Mutating a minibinder against a DUF7587 domain-containing protein

The target was a DUF7587 domain-containing protein from Dothideomycetes: MSTLPHLVYRVDYPTAQTTYNPSSGFRAKNQTTILSTTFTLKTTLIPHLTWATNRSSPFISVFSSKSHAEQWARHLSAQKGGMRCYVLTINTRMLGRGPVFRAEDWVGEVVEGGEGMGGRELTEWSWNHEGEYLIMYKIPKEAIVDELDVGGEDEVFRALGLE

The starting binder was: QIYPIDTSDYGKPVEIDGKIVKLLSYTYVDEDDPDALYVVLEDKKTDELLYYDAYIKGDTIYVIIPQ

All structures and outcomes here were computed predictions, and none was measured.

1. With p.Val29Ile/p.Glu42Trp, the design was neither a better nor a poorer predicted binder. In a binder loop, isoleucine lay against target Gly96 and Arg97, as valine had. On strand 4, tryptophan still touched target Thr38 but lost glutamate's hydrogen bond to it. Binder Glu31 gained a hydrogen bond to target Asn91, while binder Tyr10 lost its bond to target Asp105.

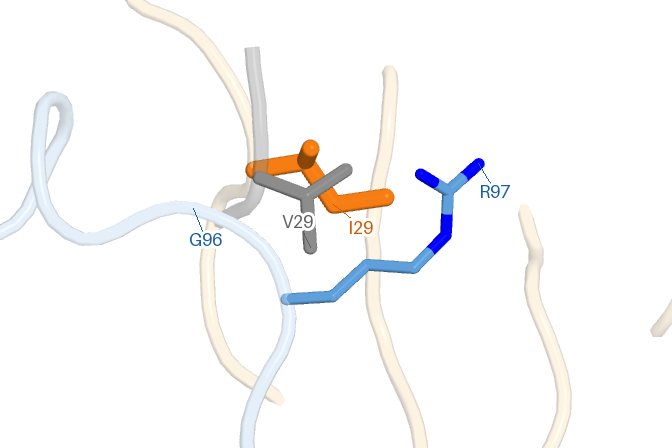
p.Val29Ile beside target Gly96 and Arg97, with the old side chain gray, the new one orange and target residues blue. The close-ups each come from a single predicted structure, whose polar contacts are dashed; the text goes by what most predictions agree on, which may be fewer bonds.

2. p.Thr27Asn/p.Ile65Pro left predicted binding about level with the running best, still the starting design. On strand 3, threonine had touched target Pro99 and Val100, whereas asparagine reached only Val100. Binder loop position 65 made no lasting contact in either form.

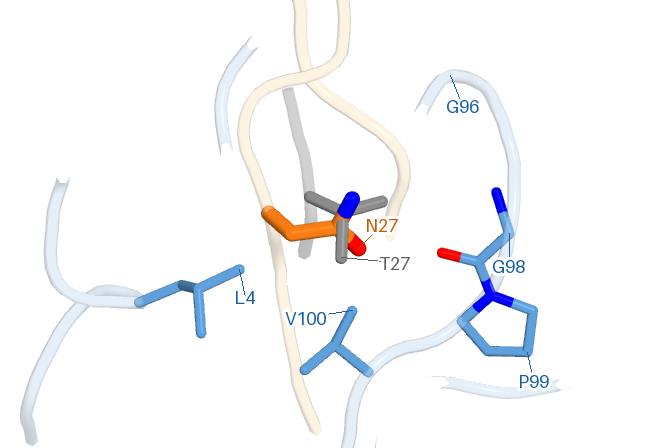
p.Thr27Asn with target Leu4, Gly96 and Gly98 to Val100.

3. p.Tyr28Phe/p.Asp47Glu gave a comparable predicted binder. The strand 3 ring rested against target Arg93 with or without its hydroxyl. On strand 5, residue 47 bonded to target Thr38 backbone to backbone, which probably explained why a longer side chain mattered little.

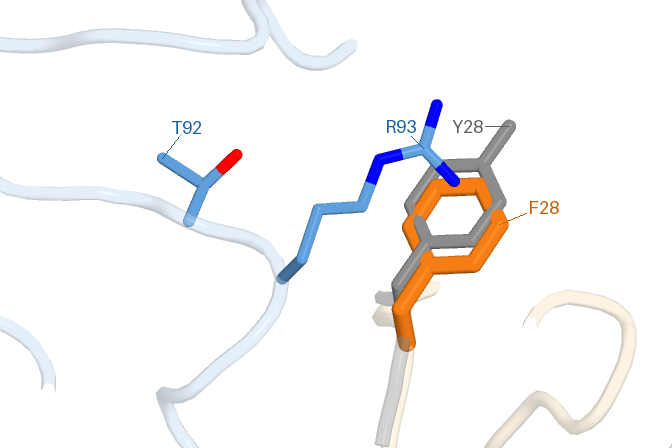
p.Tyr28Phe with target Thr92 and Arg93.

4. p.Glu42Trp/p.Tyr51His produced a poorer predicted binder. Binder Glu42 had hydrogen-bonded to target Thr38, and Tyr51, on strand 5, to the backbone of target Leu35. The variant could not be placed reliably, so its contacts offered no explanation, although Trp42 had been tolerated in round 1.

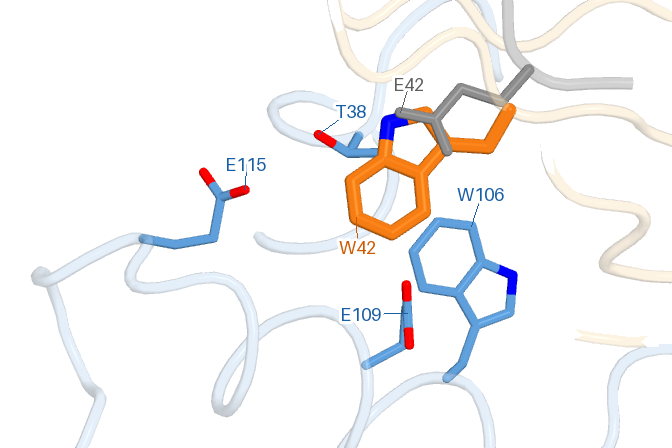
p.Glu42Trp with target Thr38, Trp106, Glu109 and Glu115.

5. Predicted binding held steady with p.Thr27Asn/p.Leu49Ile. Binder Asn27 traded the contact with target Pro99 for a hydrogen bond to the Gly96 backbone. On strand 5, isoleucine kept leucine's backbone bond to target Ser36, but its differently branched side chain left Leu35 and Leu41 and met Thr38.

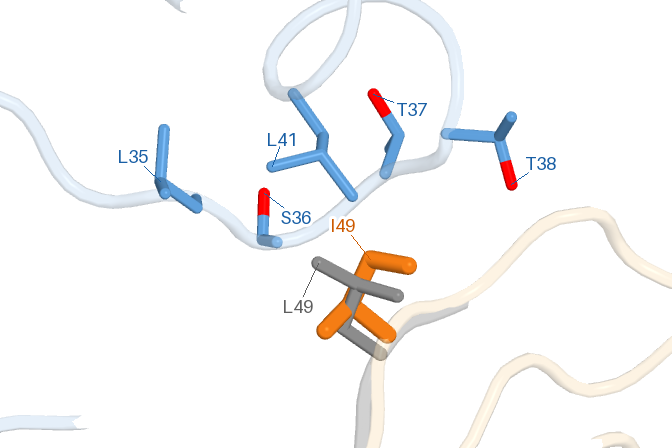
p.Leu49Ile with target Leu35 to Thr38 and Leu41.

6. p.Ser25Val/p.Leu49Ile was a far poorer predicted binder, with no dependable binding position. Since Ile49 had just been tolerated, suspicion fell on binder position 25, in strand 3. Serine there had hydrogen-bonded to the backbone of target Val100 and touched Phe101, and valine, bulkier and lacking a hydroxyl, may not have fitted.

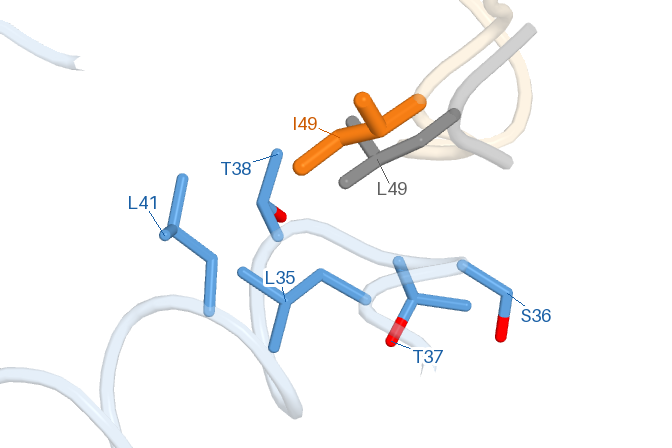
p.Leu49Ile with target Leu35 to Thr38 and Leu41.

7. p.Pro13Leu/p.Tyr52Leu made no real difference to predicted binding. Neither binder site, in a loop and on strand 5 respectively, held a steady contact with the target before or after.

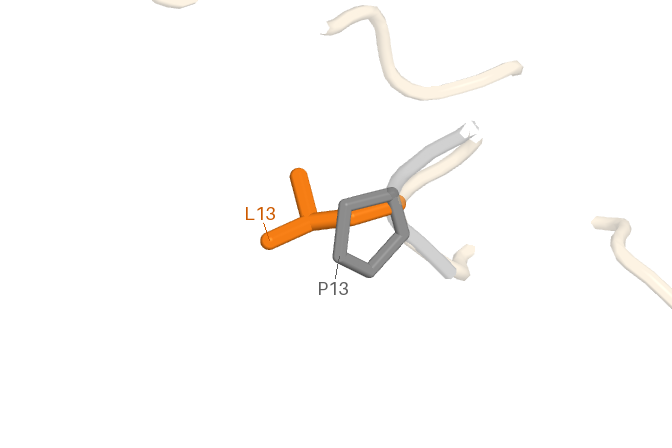
p.Pro13Leu, with the old binder laid onto the new pose and no target residue close enough to draw.

8. p.Leu24Val/p.Leu49Ile was an equivalent predicted binder. On strand 3, Leu24 had grazed target Leu41 and Trp106, and valine grazed Phe101 and Trp106, keeping the site hydrophobic. Binder Ile49 repeated its contacts from round 5.

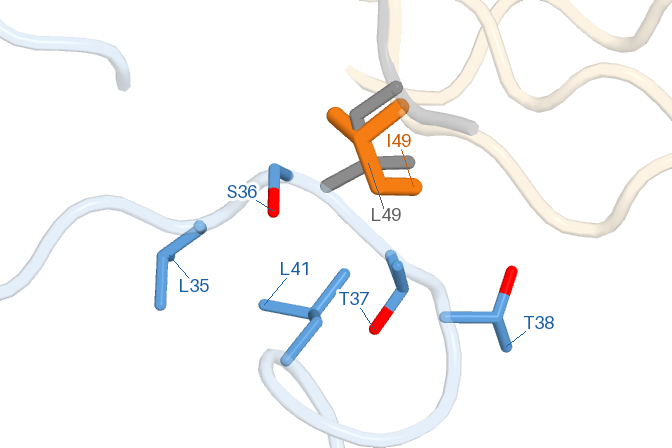
p.Leu49Ile with target Leu35 to Thr38 and Leu41.

9. A far poorer predicted binder came from p.Tyr28His/p.Leu49Lys, and its placement was uncertain. Binder Tyr28 had leaned on target Arg93, and Leu49 on a patch including Leu35 and Leu41. A charge on that patch could have been costly, as could a smaller, polar ring at 28, but the two effects were not separated.

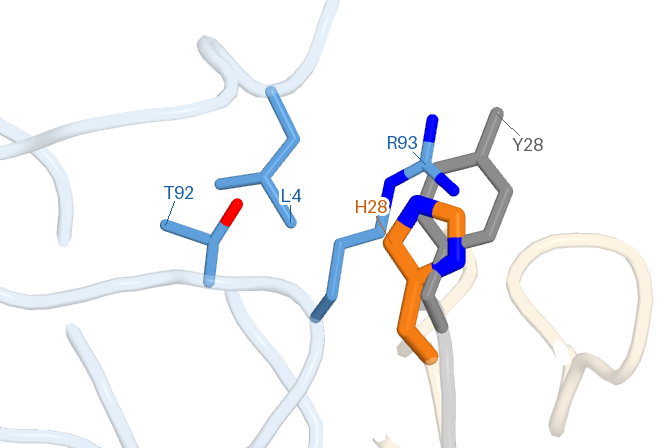
p.Tyr28His, laid onto the earlier pose, with target Leu4, Thr92 and Arg93.

10. p.Tyr10Phe/p.Glu31Gln yielded a similar predicted binder, so the starting design remained the running best. Without its hydroxyl, binder loop residue 10 lost the hydrogen bond to target Asp105 and touched Ser2 instead. In another loop, Gln31 only brushed target Met94, against which glutamate had rested.

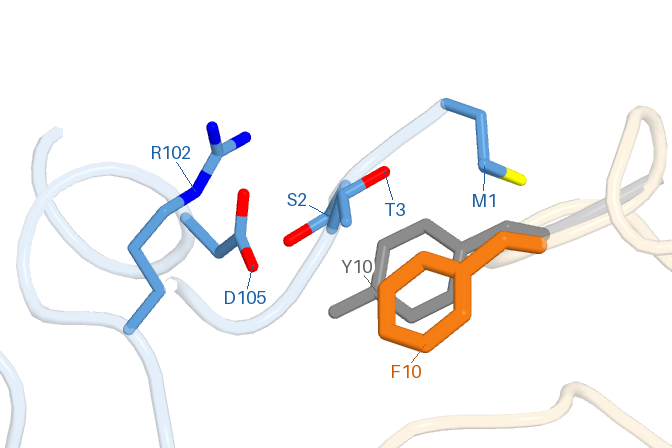
p.Tyr10Phe with target Met1 to Thr3, Arg102 and Asp105.

11. p.Gly11Leu/p.Val29Ile was a better predicted binder and became the running best. Binder loop residue Gly11 had made no stable contact, but leucine reached target Asp105, and neighbouring Tyr10 settled against it too. Binder Ile29 stayed on target Gly96 and Arg97, and Glu31 again bonded to target Asn91. Because Ile29 had brought no gain in round 1, leucine's added surface seemed the likelier cause, though it was never tested alone.

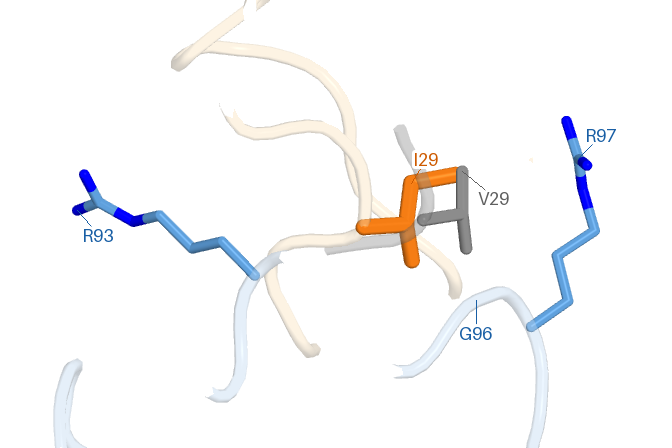
p.Val29Ile with target Arg93, Gly96 and Arg97.

12. p.Tyr10Phe/p.Leu24Asp made a far poorer predicted binder that could not be positioned with confidence. In the running best, Tyr10 had bonded to target Asp105 and Leu24 had lain against target Trp106. Phe10 had been tolerated in the starting design, so the likelier problem was a carboxylate facing that aromatic ring.

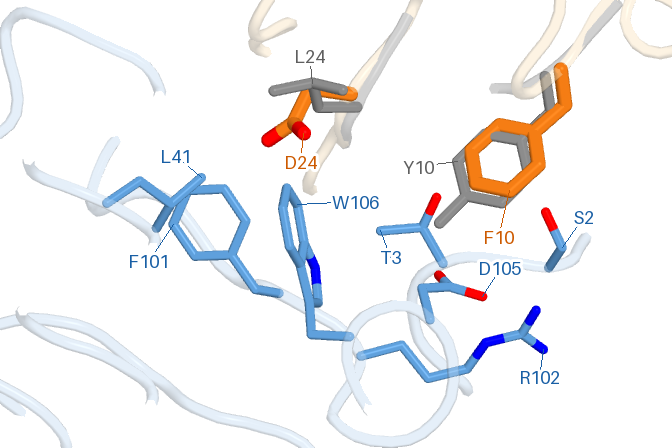
p.Tyr10Phe/p.Leu24Asp, laid onto the earlier pose, with target residues including Phe101, Asp105 and Trp106.

13. With p.Leu11Arg/p.Ile29Tyr, the design was a poorer predicted binder. Binder Arg11 gave up the contact with target Asp105 and sat near target Arg102, where like charges may have repelled. Binder Tyr29 kept isoleucine's contacts and added a hydrogen bond to target Arg97, but the Glu31 bond to target Asn91 disappeared.

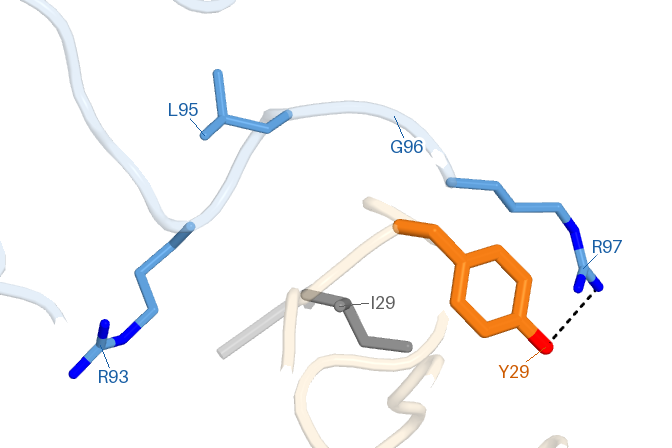
p.Ile29Tyr with target Arg93 and Leu95 to Arg97.

14. p.Ala36Leu/p.Tyr51His gave a better predicted binder, and both mutations joined the running best. Binder position 36, on strand 4, had no steady target contact either way. His51 preserved tyrosine's hydrogen bond to the target Leu35 backbone but left Pro99, which binder Tyr38 now touched. These small shifts did not clearly explain the gain, but histidine by itself now looked an unlikely cause of the loss in round 4.

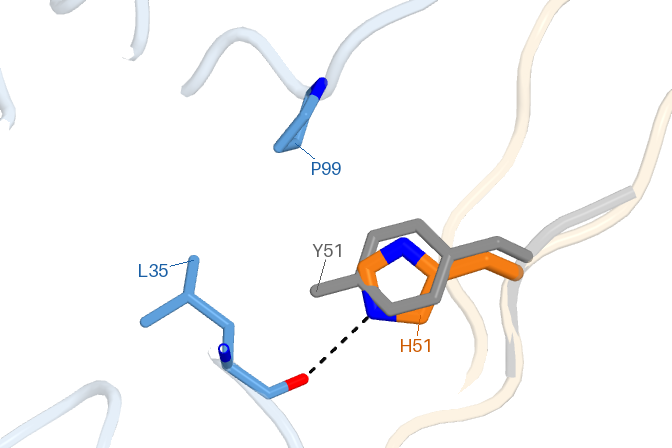
p.Tyr51His with target Leu35 and Pro99.

15. p.Tyr10Pro/p.Tyr38Trp turned out to be a far poorer predicted binder. Binder Pro10 touched target Met1 instead of holding Asp105, and Leu11 lost Asp105 as well. On strand 4, Tyr38 had covered target Arg97 to Pro99, whereas the larger tryptophan met only Arg97, bonding to its backbone. Binder Glu31 also lost its bonds to target Asn91 and Arg93. Either a stiffened loop or an ill-fitting ring could have been responsible.

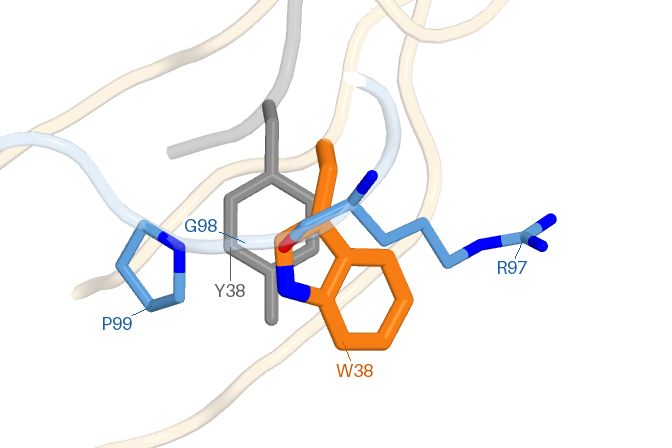
p.Tyr38Trp with target Arg97, Gly98 and Pro99.

16. p.Thr27Asn/p.Ile65Pro was a better predicted binder and took over as the running best. Binder Thr27 had only touched target Val100. Asparagine kept that contact, reached Leu4 and hydrogen-bonded to the backbones of Gly98 and Val100, a role well suited to its amide. Binder Pro65 still made no lasting contact. The same pair had been neutral in round 2, so its benefit apparently depended on the mutations adopted since.

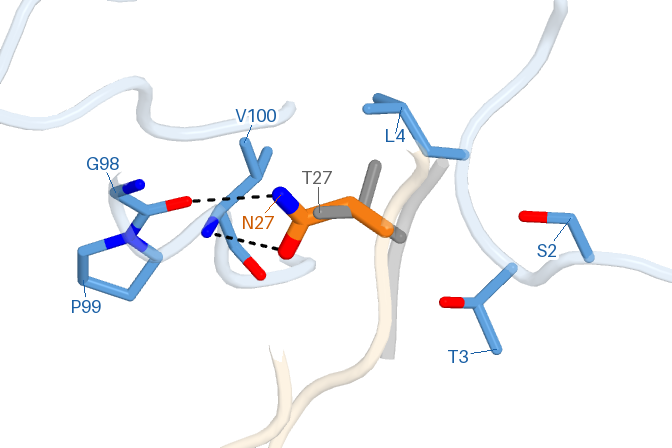
p.Thr27Asn with target Ser2 to Leu4 and Gly98 to Val100.

The best design overall carried p.Gly11Leu/p.Thr27Asn/p.Val29Ile/p.Ala36Leu/p.Tyr51His/p.Ile65Pro and was a far better predicted binder than the start, with a confidently modelled interface.

Its sequence was: QIYPIDTSDYLKPVEIDGKIVKLLSYNYIDEDDPDLLYVVLEDKKTDELLHYDAYIKGDTIYVIPPQ

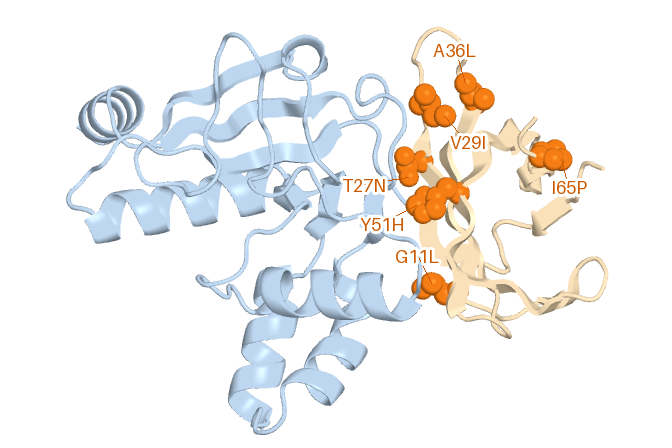
The final complex, with the target pale blue, the binder pale orange and side chains that differ from the start as orange spheres.

The predictions favored a binder that hydrogen-bonded to the target's loop backbones. Small polar Ser25 and Asn27 served target Gly98 and Val100, and His51 served target Leu35. The binder's own backbone paired with target Gly96 and Arg93 through residues 29 and 31, and with Ser36 and Thr38 through 49 and 47. Around these bonds, the best model placed Tyr10 and Leu11 on target Asp105, Tyr38 across target Arg97 to Pro99, and Asp53 in a salt bridge with Arg97, a pairing never varied. It also held aliphatic residues at binder positions 24, 29 and 49, and an aromatic ring at 28 against target Arg93.

The predictions argued against charge at binder positions 24 and 49, arginine at 11 and valine at 25, and cast doubt on Pro10, His28, Tyr29 and Trp38. Every mutation came with a partner, so each of these preferences remained an inference.